Engineer: The starting design is a 63-residue minibinder: MEIIVITANSDDDDDDSRLFIVKLRGDNFKFAFIMIMDDDDSKTEAFKRAKDQYDEIEKLLKQ

Its target is a class I SAM-dependent methyltransferase from Bacillaceae, possibly a single domain of it: MIFIHYALDQSNKFSLENLKYKVGSLFNLDFLHNEEFDGVCLSNVIHLFLKEERKQLIEIMTSLLKPGGILALSCISFYDTANYGQGGEIEPNTFMKHKNKLLHFYSEEELHDILSEDYQIIQKKLHTQTELDPSGKKETLKLWFVAAKKKIKRID

The two are predicted to dock like this:
């Protein structure tokens, strides 16, 4: 019961009036406004998609950021050799691990390529994270953590 | 602080993942933290991760 008490305690610190439920899509965030944010973090999301969706997600995040704002990404690294190559490869470095789960493994070069047009990378580090799978077994991920500053354009 | 939970509208009946968006406001900073949560994930851990990232990004913006 410790987890129930902790969760309730944190919920009481934040007003339930600030919690909203919506049916929608990561690719349709119309309730978030253009250039609304100083910072956006996309945490362990982008590697779940095919190349064209990953490109679209970066464009969406970029539209949400003010010029000079910070985009933070975390995604699976191709240095995650323990998880790499599991399942059928359907795009370069992208595998269908099981029926509905894609995993794309980012190289350092690819991270630079997807960010270079609109961003300057200011931090990049490799981090090992331990998770539990549904059966309770430990699983490690090697993740890129990237912070990038959106370029400032003089012309609106 | 505003918290938005978006459930995917999917034909896949075994998809229990949820999009979790936390909007945080400081004095001069607006922040969005976006992750996918399944039913096993703790909202408390998601809030902590969002706050940690807010603090890091705020620090980077002040440099």
């Amino acid at each position: 019961m410790i987890f129930i008490h902790y969760a309730l305690d944190q919920s009481n610190k934040f007003s339930l009036e600030n919690l909203k439920y919506k049916v929608g899509s990561l690719f349709n965030l119309d309730f978030l406004h253009n250039e609304e944010f100083d910072g956006v973090c996309l945490s362990n999301v982008i590697h779940l998609f095919l190349k064209e969706e990953r490109k679209q997600l970066i464009e969406i995040m970029t539209s949400l950021l003010k010029p000079g704002g910070i985009l933070a990404l975390s995604c699976i690294s191709f240095y995650d050799t323990a998880n790499y190559g599991q399942g059928g490869e359907i795009e370069p470095n992208t595998f269908m691990k099981h029926k509905n789960k894609l995993l794309h493994f980012y190289s350092e070069e690819e991270l630079h390529d997807i960010l270079s047009e609109d961003y300057q990378i200011i931090q990049k580090k490799l981090h090992t994270q331990t998770e539990l799978d549904p059966s309770g077994k430990k699983e490690t991920l090697k993740l890129w953590f990237v912070a990038a500053k959106k370029k400032i354009k003089r012309i609106d | 602080m505003e918290i938005i939970v978006i459930t995917a509208n999917s034909d896949d009946d075994d998809d229990d993942s949820r999009l979790f968006i936390v909007k945080l406001r400081g004095d001069n900073f607006k922040f969005a933290f976006i992750m996918i949560m399944d039913d096993d994930d703790s909202k408390t851990e998601a809030f902590k991760r969002a706050k940690d990232q807010y603090d890091e990004i705020e620090k980077l913006l002040k440099q």

How does the binder sit?

Analyst: All structures and binding effects here are computed, and only experiments could confirm them. The binder's first strand pairs with the target backbone between N18 and G24, and its third strand pairs between target D38 and S43. The second strand covers target L26, F31 and L32, while the helix rests against target I70, A72 and I122.

Engineer: The first trial replaces A with L at binder position 32 and I with L at position 36. What happens?

Analyst: The pair is predicted to weaken binding, so the start remains the incumbent. Leucine 32 keeps alanine's backbone hydrogen bonds and contact with target F37, adding target L32 and V40. Position 36 trades target V45 for L48, and the pose shifts. Neither replacement can be blamed alone.

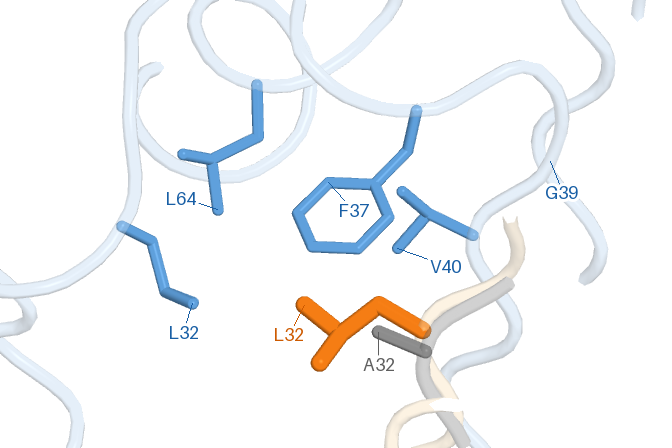
A to L at position 32, with the old side chain gray, the new one orange, and target residues including L32, F37 and V40 blue. Throughout, dashed lines are the polar contacts of just the one model drawn; the discussion ignores those that don't recur across predictions.

Engineer: What about D to N at position 12 with I to V at position 34?

Analyst: That design is predicted to bind worse. Loop position 12 loses a marginal contact with target N100. Valine 34 retains the strand pairing and target L42 but no longer reaches target M61. The shorter side chain may leave a hydrophobic gap, though its effect isn't isolated.

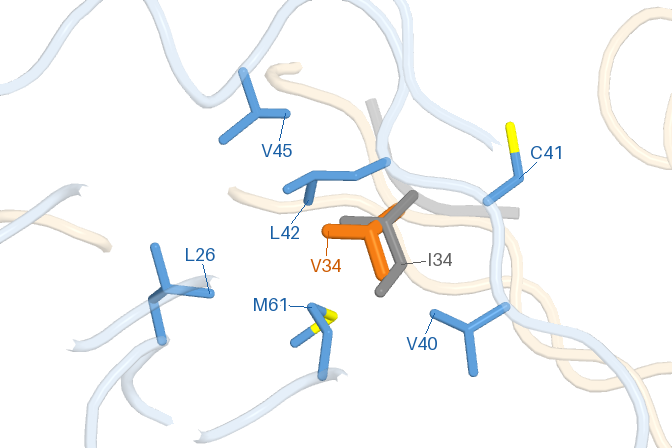
I to V at position 34, near target L42 and M61.

Engineer: And I to L at position 36 alone?

Analyst: It underperforms in silico. Isoleucine sits against target V45, whereas leucine only grazes target V45 and L48. The two are the same size, so branching probably matters here.

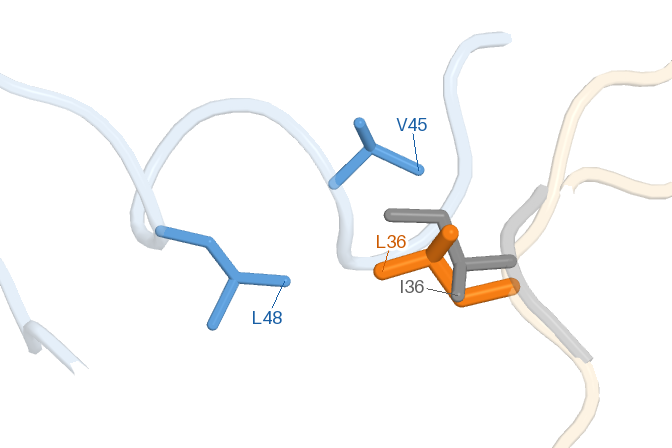
I to L at position 36, beside target V45 and L48.

Engineer: How does F to L at position 29 fare?

Analyst: Predicted binding is about the same, and the incumbent stays. Both side chains lie against target D38, suggesting that this loop contact doesn't need an aromatic ring.

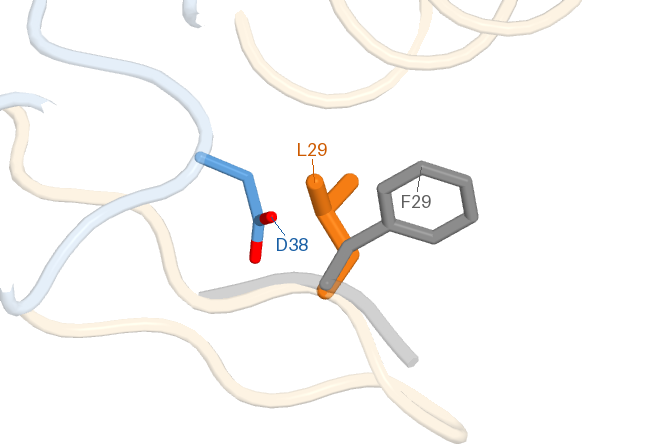
F to L at position 29, beside target D38.

Engineer: What comes of L to I at position 19 with A to T at position 32?

Analyst: Predicted binding is much weaker. Position 19 still meets target L26, and threonine 32 keeps alanine's contacts while adding target V40. A hydroxyl among hydrophobic side chains could be costly, but the altered shape at 19 may also contribute.

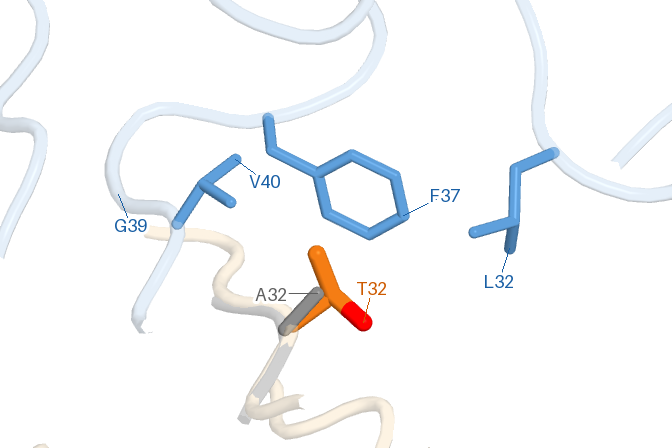
A to T at position 32, near target F37 and V40.

Engineer: And A to M at position 8?

Analyst: It makes no real difference in silico and isn't kept. Alanine only skims target G24, and methionine, despite its length, merely brushes target G24 and L26.

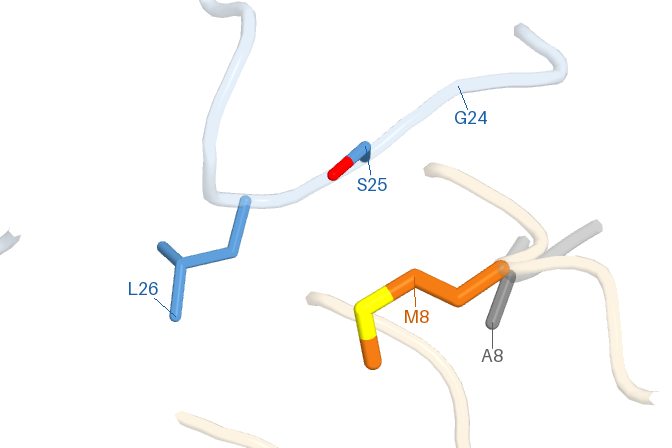
A to M at position 8, near target G24, S25 and L26.

Engineer: What about I to E at position 4 with D to T at position 14?

Analyst: The pair is predicted to strengthen binding, and both enter the incumbent. Isoleucine 4 lies against target K22 and F31, while glutamate meets target K20. Its charge may suit those lysines, although it shows no salt bridge, and binder E2 loses its own with target K20. Position 14 hardly touches target N100 either way. The credit belongs to the pair.

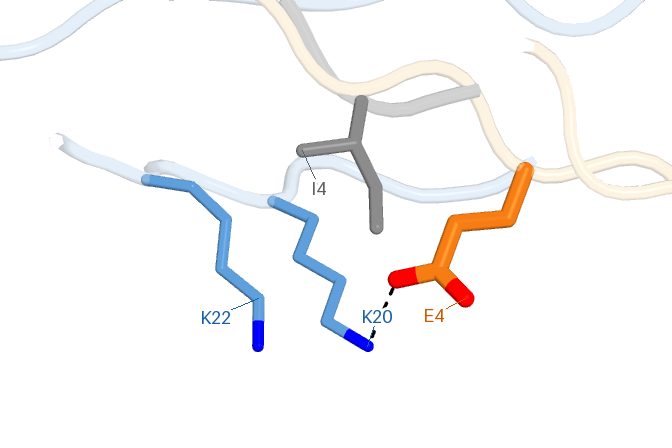
I to E at position 4, near target K20 and K22, with the old binder overlaid on the new pose.

Engineer: On that incumbent, what does A to L at position 32 do alone?

Analyst: It is predicted to bind far worse. Leucine again adds target L32 and V40, but the pose moves and binder I21 loses target F31. The extra bulk seems to come at the expense of packing elsewhere in this design.

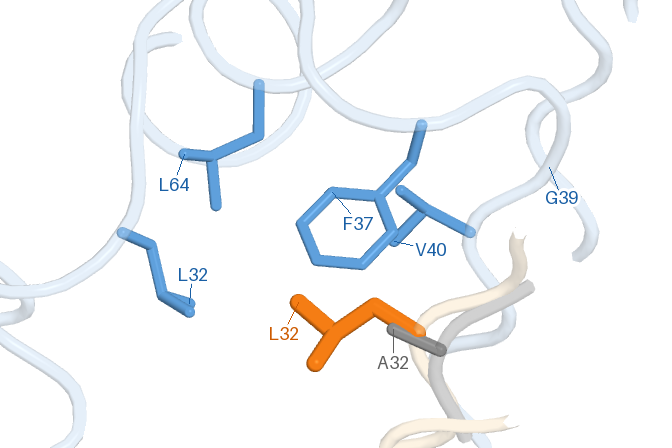
A to L at position 32, among target L32, F37 and V40.

Engineer: How about F to I at position 47, in the helix?

Analyst: Predicted binding is essentially unchanged, so phenylalanine stays. In the incumbent it touches target L8, while isoleucine has no stable partner. The binder shifts, losing some first-strand contacts and gaining a salt bridge from its K30 to target E36, changes that may offset each other.

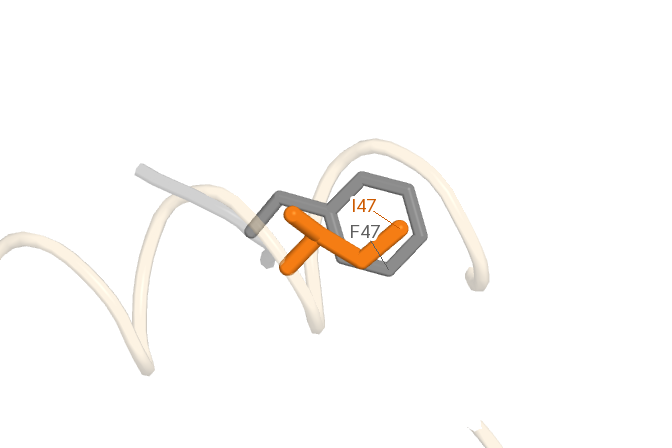
F to I at position 47, with the old binder overlaid on the new pose and no target residue near enough to draw.

Engineer: And F to I at binder position 31?

Analyst: This one outperforms the incumbent in silico and is carried forward. Phenylalanine spans target G39, V40 and C41, whereas isoleucine touches only G39. Neighbouring binder K30 gains a salt bridge with target E36. Beta-branched residues favor strands, so isoleucine may support the third strand's pairing despite covering less surface.

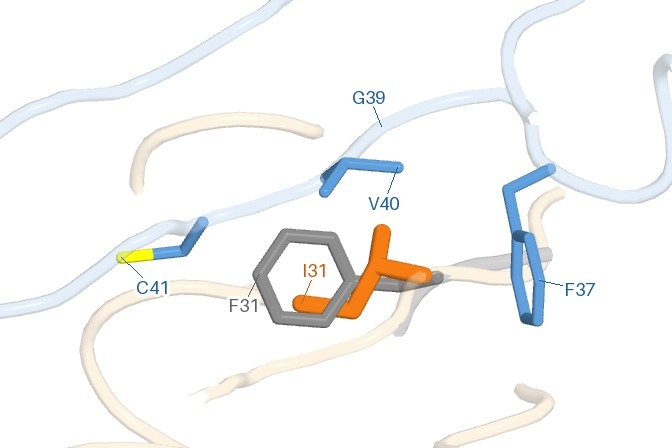
F to I at position 31, across from target G39, V40 and C41.

Engineer: What follows from V to I at position 5 with T to E at position 7?

Analyst: The result is a poorer predicted binder. Isoleucine 5 firms up a faint contact with target L19, but glutamate 7 loses threonine's backbone hydrogen bonding to target K22. Glutamate's lower strand preference is a possible cause, though the replacements aren't separated.

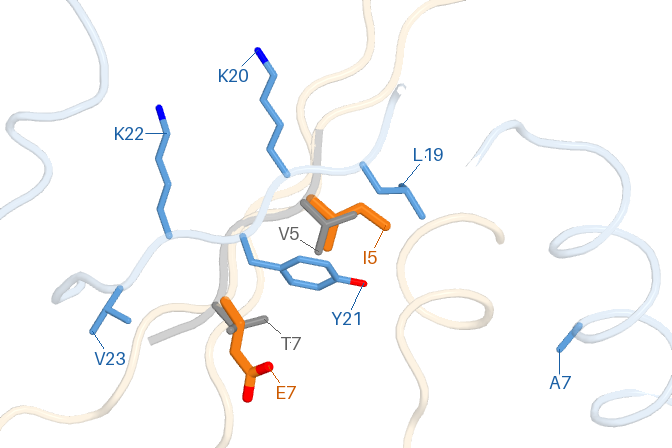
V to I at position 5 and T to E at position 7, alongside target L19 through V23.

Engineer: What does A to L at position 32 do with isoleucine now beside it?

Analyst: Predicted binding stays about level, and alanine is retained. Leucine adds target L32 and V40 as before, and the pose shifts again. The large penalty seen with phenylalanine at binder position 31 is absent, so tolerance for bulk appears to depend on that neighbour. Leucine's own contacts don't explain why.

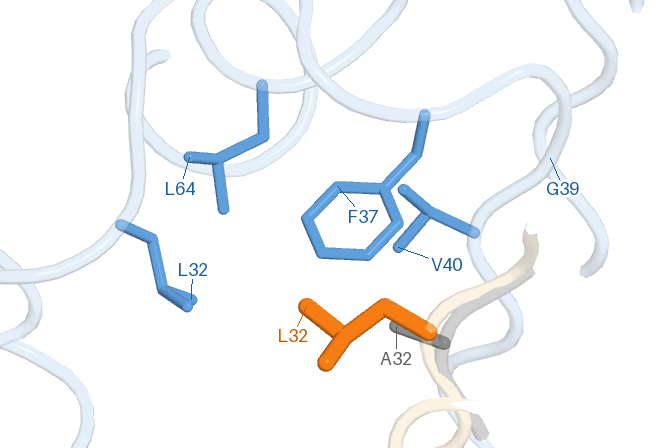
A to L at position 32, facing target L32, F37 and V40.

Engineer: And D to R at position 12?

Analyst: It is predicted to weaken binding. Aspartate has no lasting contact here, while arginine reaches target L48 and F49 and forms a salt bridge with target E53. However, binder F33 loses target S43 and binder Q53 loses target C41. Those losses may outweigh what the loop gains.

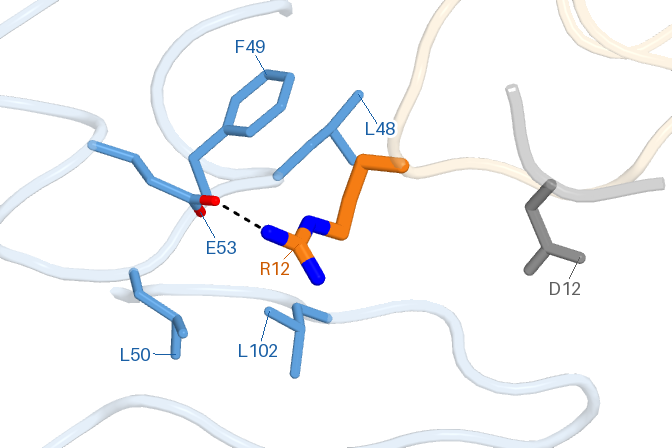
D to R at position 12, near target L48, F49 and E53, with the old binder overlaid on the new pose.

Engineer: What about F to Y at position 29?

Analyst: That is a far poorer predicted binder. Tyrosine still rests on target D38, but the pose shifts and binder F33 and Q53 lose those same contacts. Since leucine is tolerated in the starting design, the hydroxyl may be the trouble, though the local contacts don't show how.

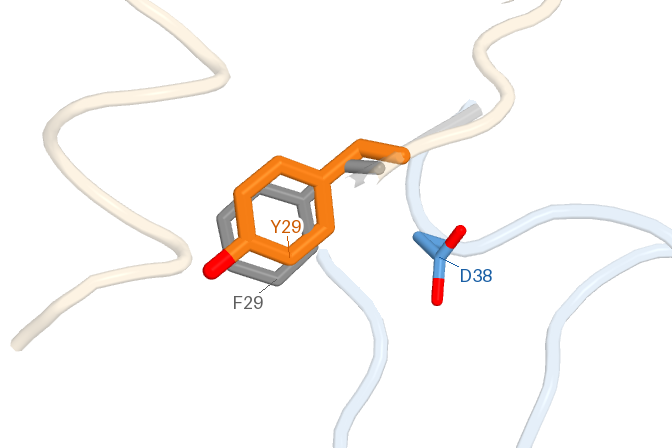
F to Y at position 29, beside target D38.

Engineer: How does F to L at position 47 do?

Analyst: It is predicted to bind better and becomes the incumbent. Phenylalanine, which touches target F14 in the preceding design, gives way to a leucine with no consistent contact. The binder resettles, with D11 meeting target K22, I21 meeting target L32 and I57 regaining target A72. The benefit looks indirect. Removing the ring isn't a sufficient explanation, since isoleucine brings no gain in the earlier trial.

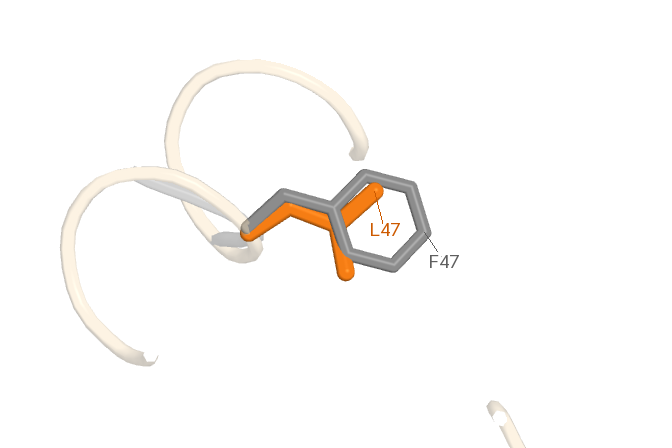
F to L at position 47, with the old binder overlaid on the new pose and no target residue within drawing range.

Engineer: And F to L at position 29 with R to Y at position 49?

Analyst: Together they are predicted to weaken binding greatly. Position 29 keeps target D38, but on the helix, tyrosine merely leans on target S43 where arginine makes a hydrogen bond. The pose shifts, and the contacts just gained disappear. Leucine 29 alone is neutral in the starting design, which points toward position 49 without proving it.

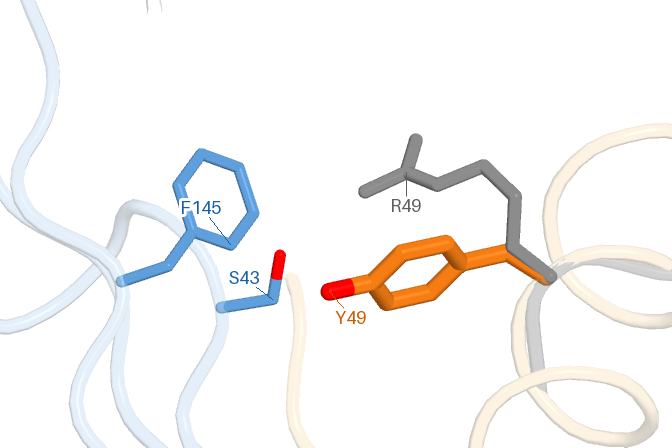
R to Y at position 49, near target S43 and F145.

Engineer: What does I to M at position 6 do?

Analyst: Predicted binding is much the same, so isoleucine stays. Both residues contact target F31 despite a shift in pose, suggesting that either hydrophobic shape serves on this part of the first strand.

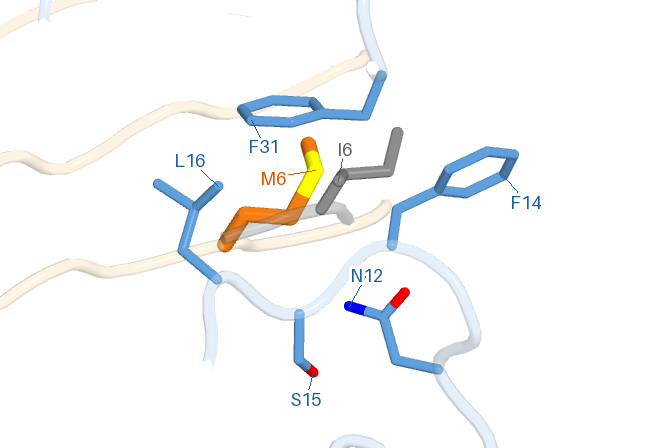
I to M at position 6, with target F14, L16 and F31.

Engineer: Which design is best overall?

Analyst: The one carrying I to E at position 4, D to T at position 14, F to I at position 31 and F to L at position 47. It is predicted to bind far better than the start, with a confidently modelled interface: MEIEVITANSDDDTDDSRLFIVKLRGDNFKIAFIMIMDDDDSKTEALKRAKDQYDEIEKLLKQ

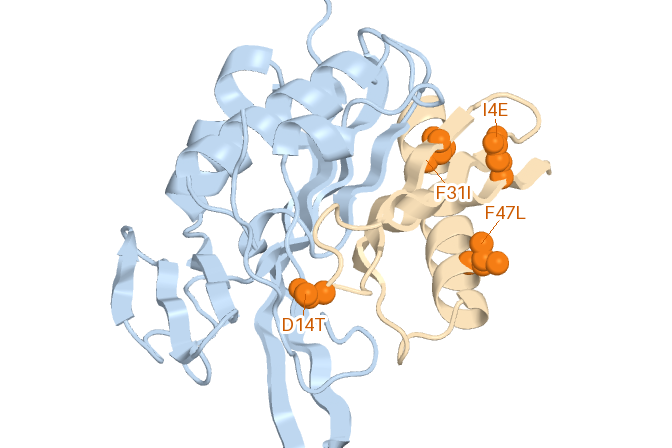
The whole final complex, with the target pale blue, the binder pale orange and side chains that differ from the start as orange spheres.

Engineer: So what does this target want from a binder?

Analyst: The predictions favor a strand, binder K30 through I34, paired with target D38 through S43. Along it and just beyond, they favor isoleucine over phenylalanine at 31, a small alanine at 32, and isoleucines at 34 and 36 reaching target M61 and V45. Binder K23 and K30 complement target E36, and binder R49 hydrogen bonds to target S43. Hydrophobic binder residues 6, 19 and 21 cover target L26, F31 and L32, while binder I57, L60 and L61 gather around target I70. Leucine is preferred at binder position 47, and E4 and T14 are supported as a pair.

The predictions argue against tyrosine at binder position 29, leucine at 36 and arginine at 12, and leucine at 32 is neutral at best. Threonine at 32, valine at 34, glutamate at 7 and tyrosine at 49 are suspect, though only from paired trials. Extra contact at one position counts for little in these models if the rest of the interface gives way.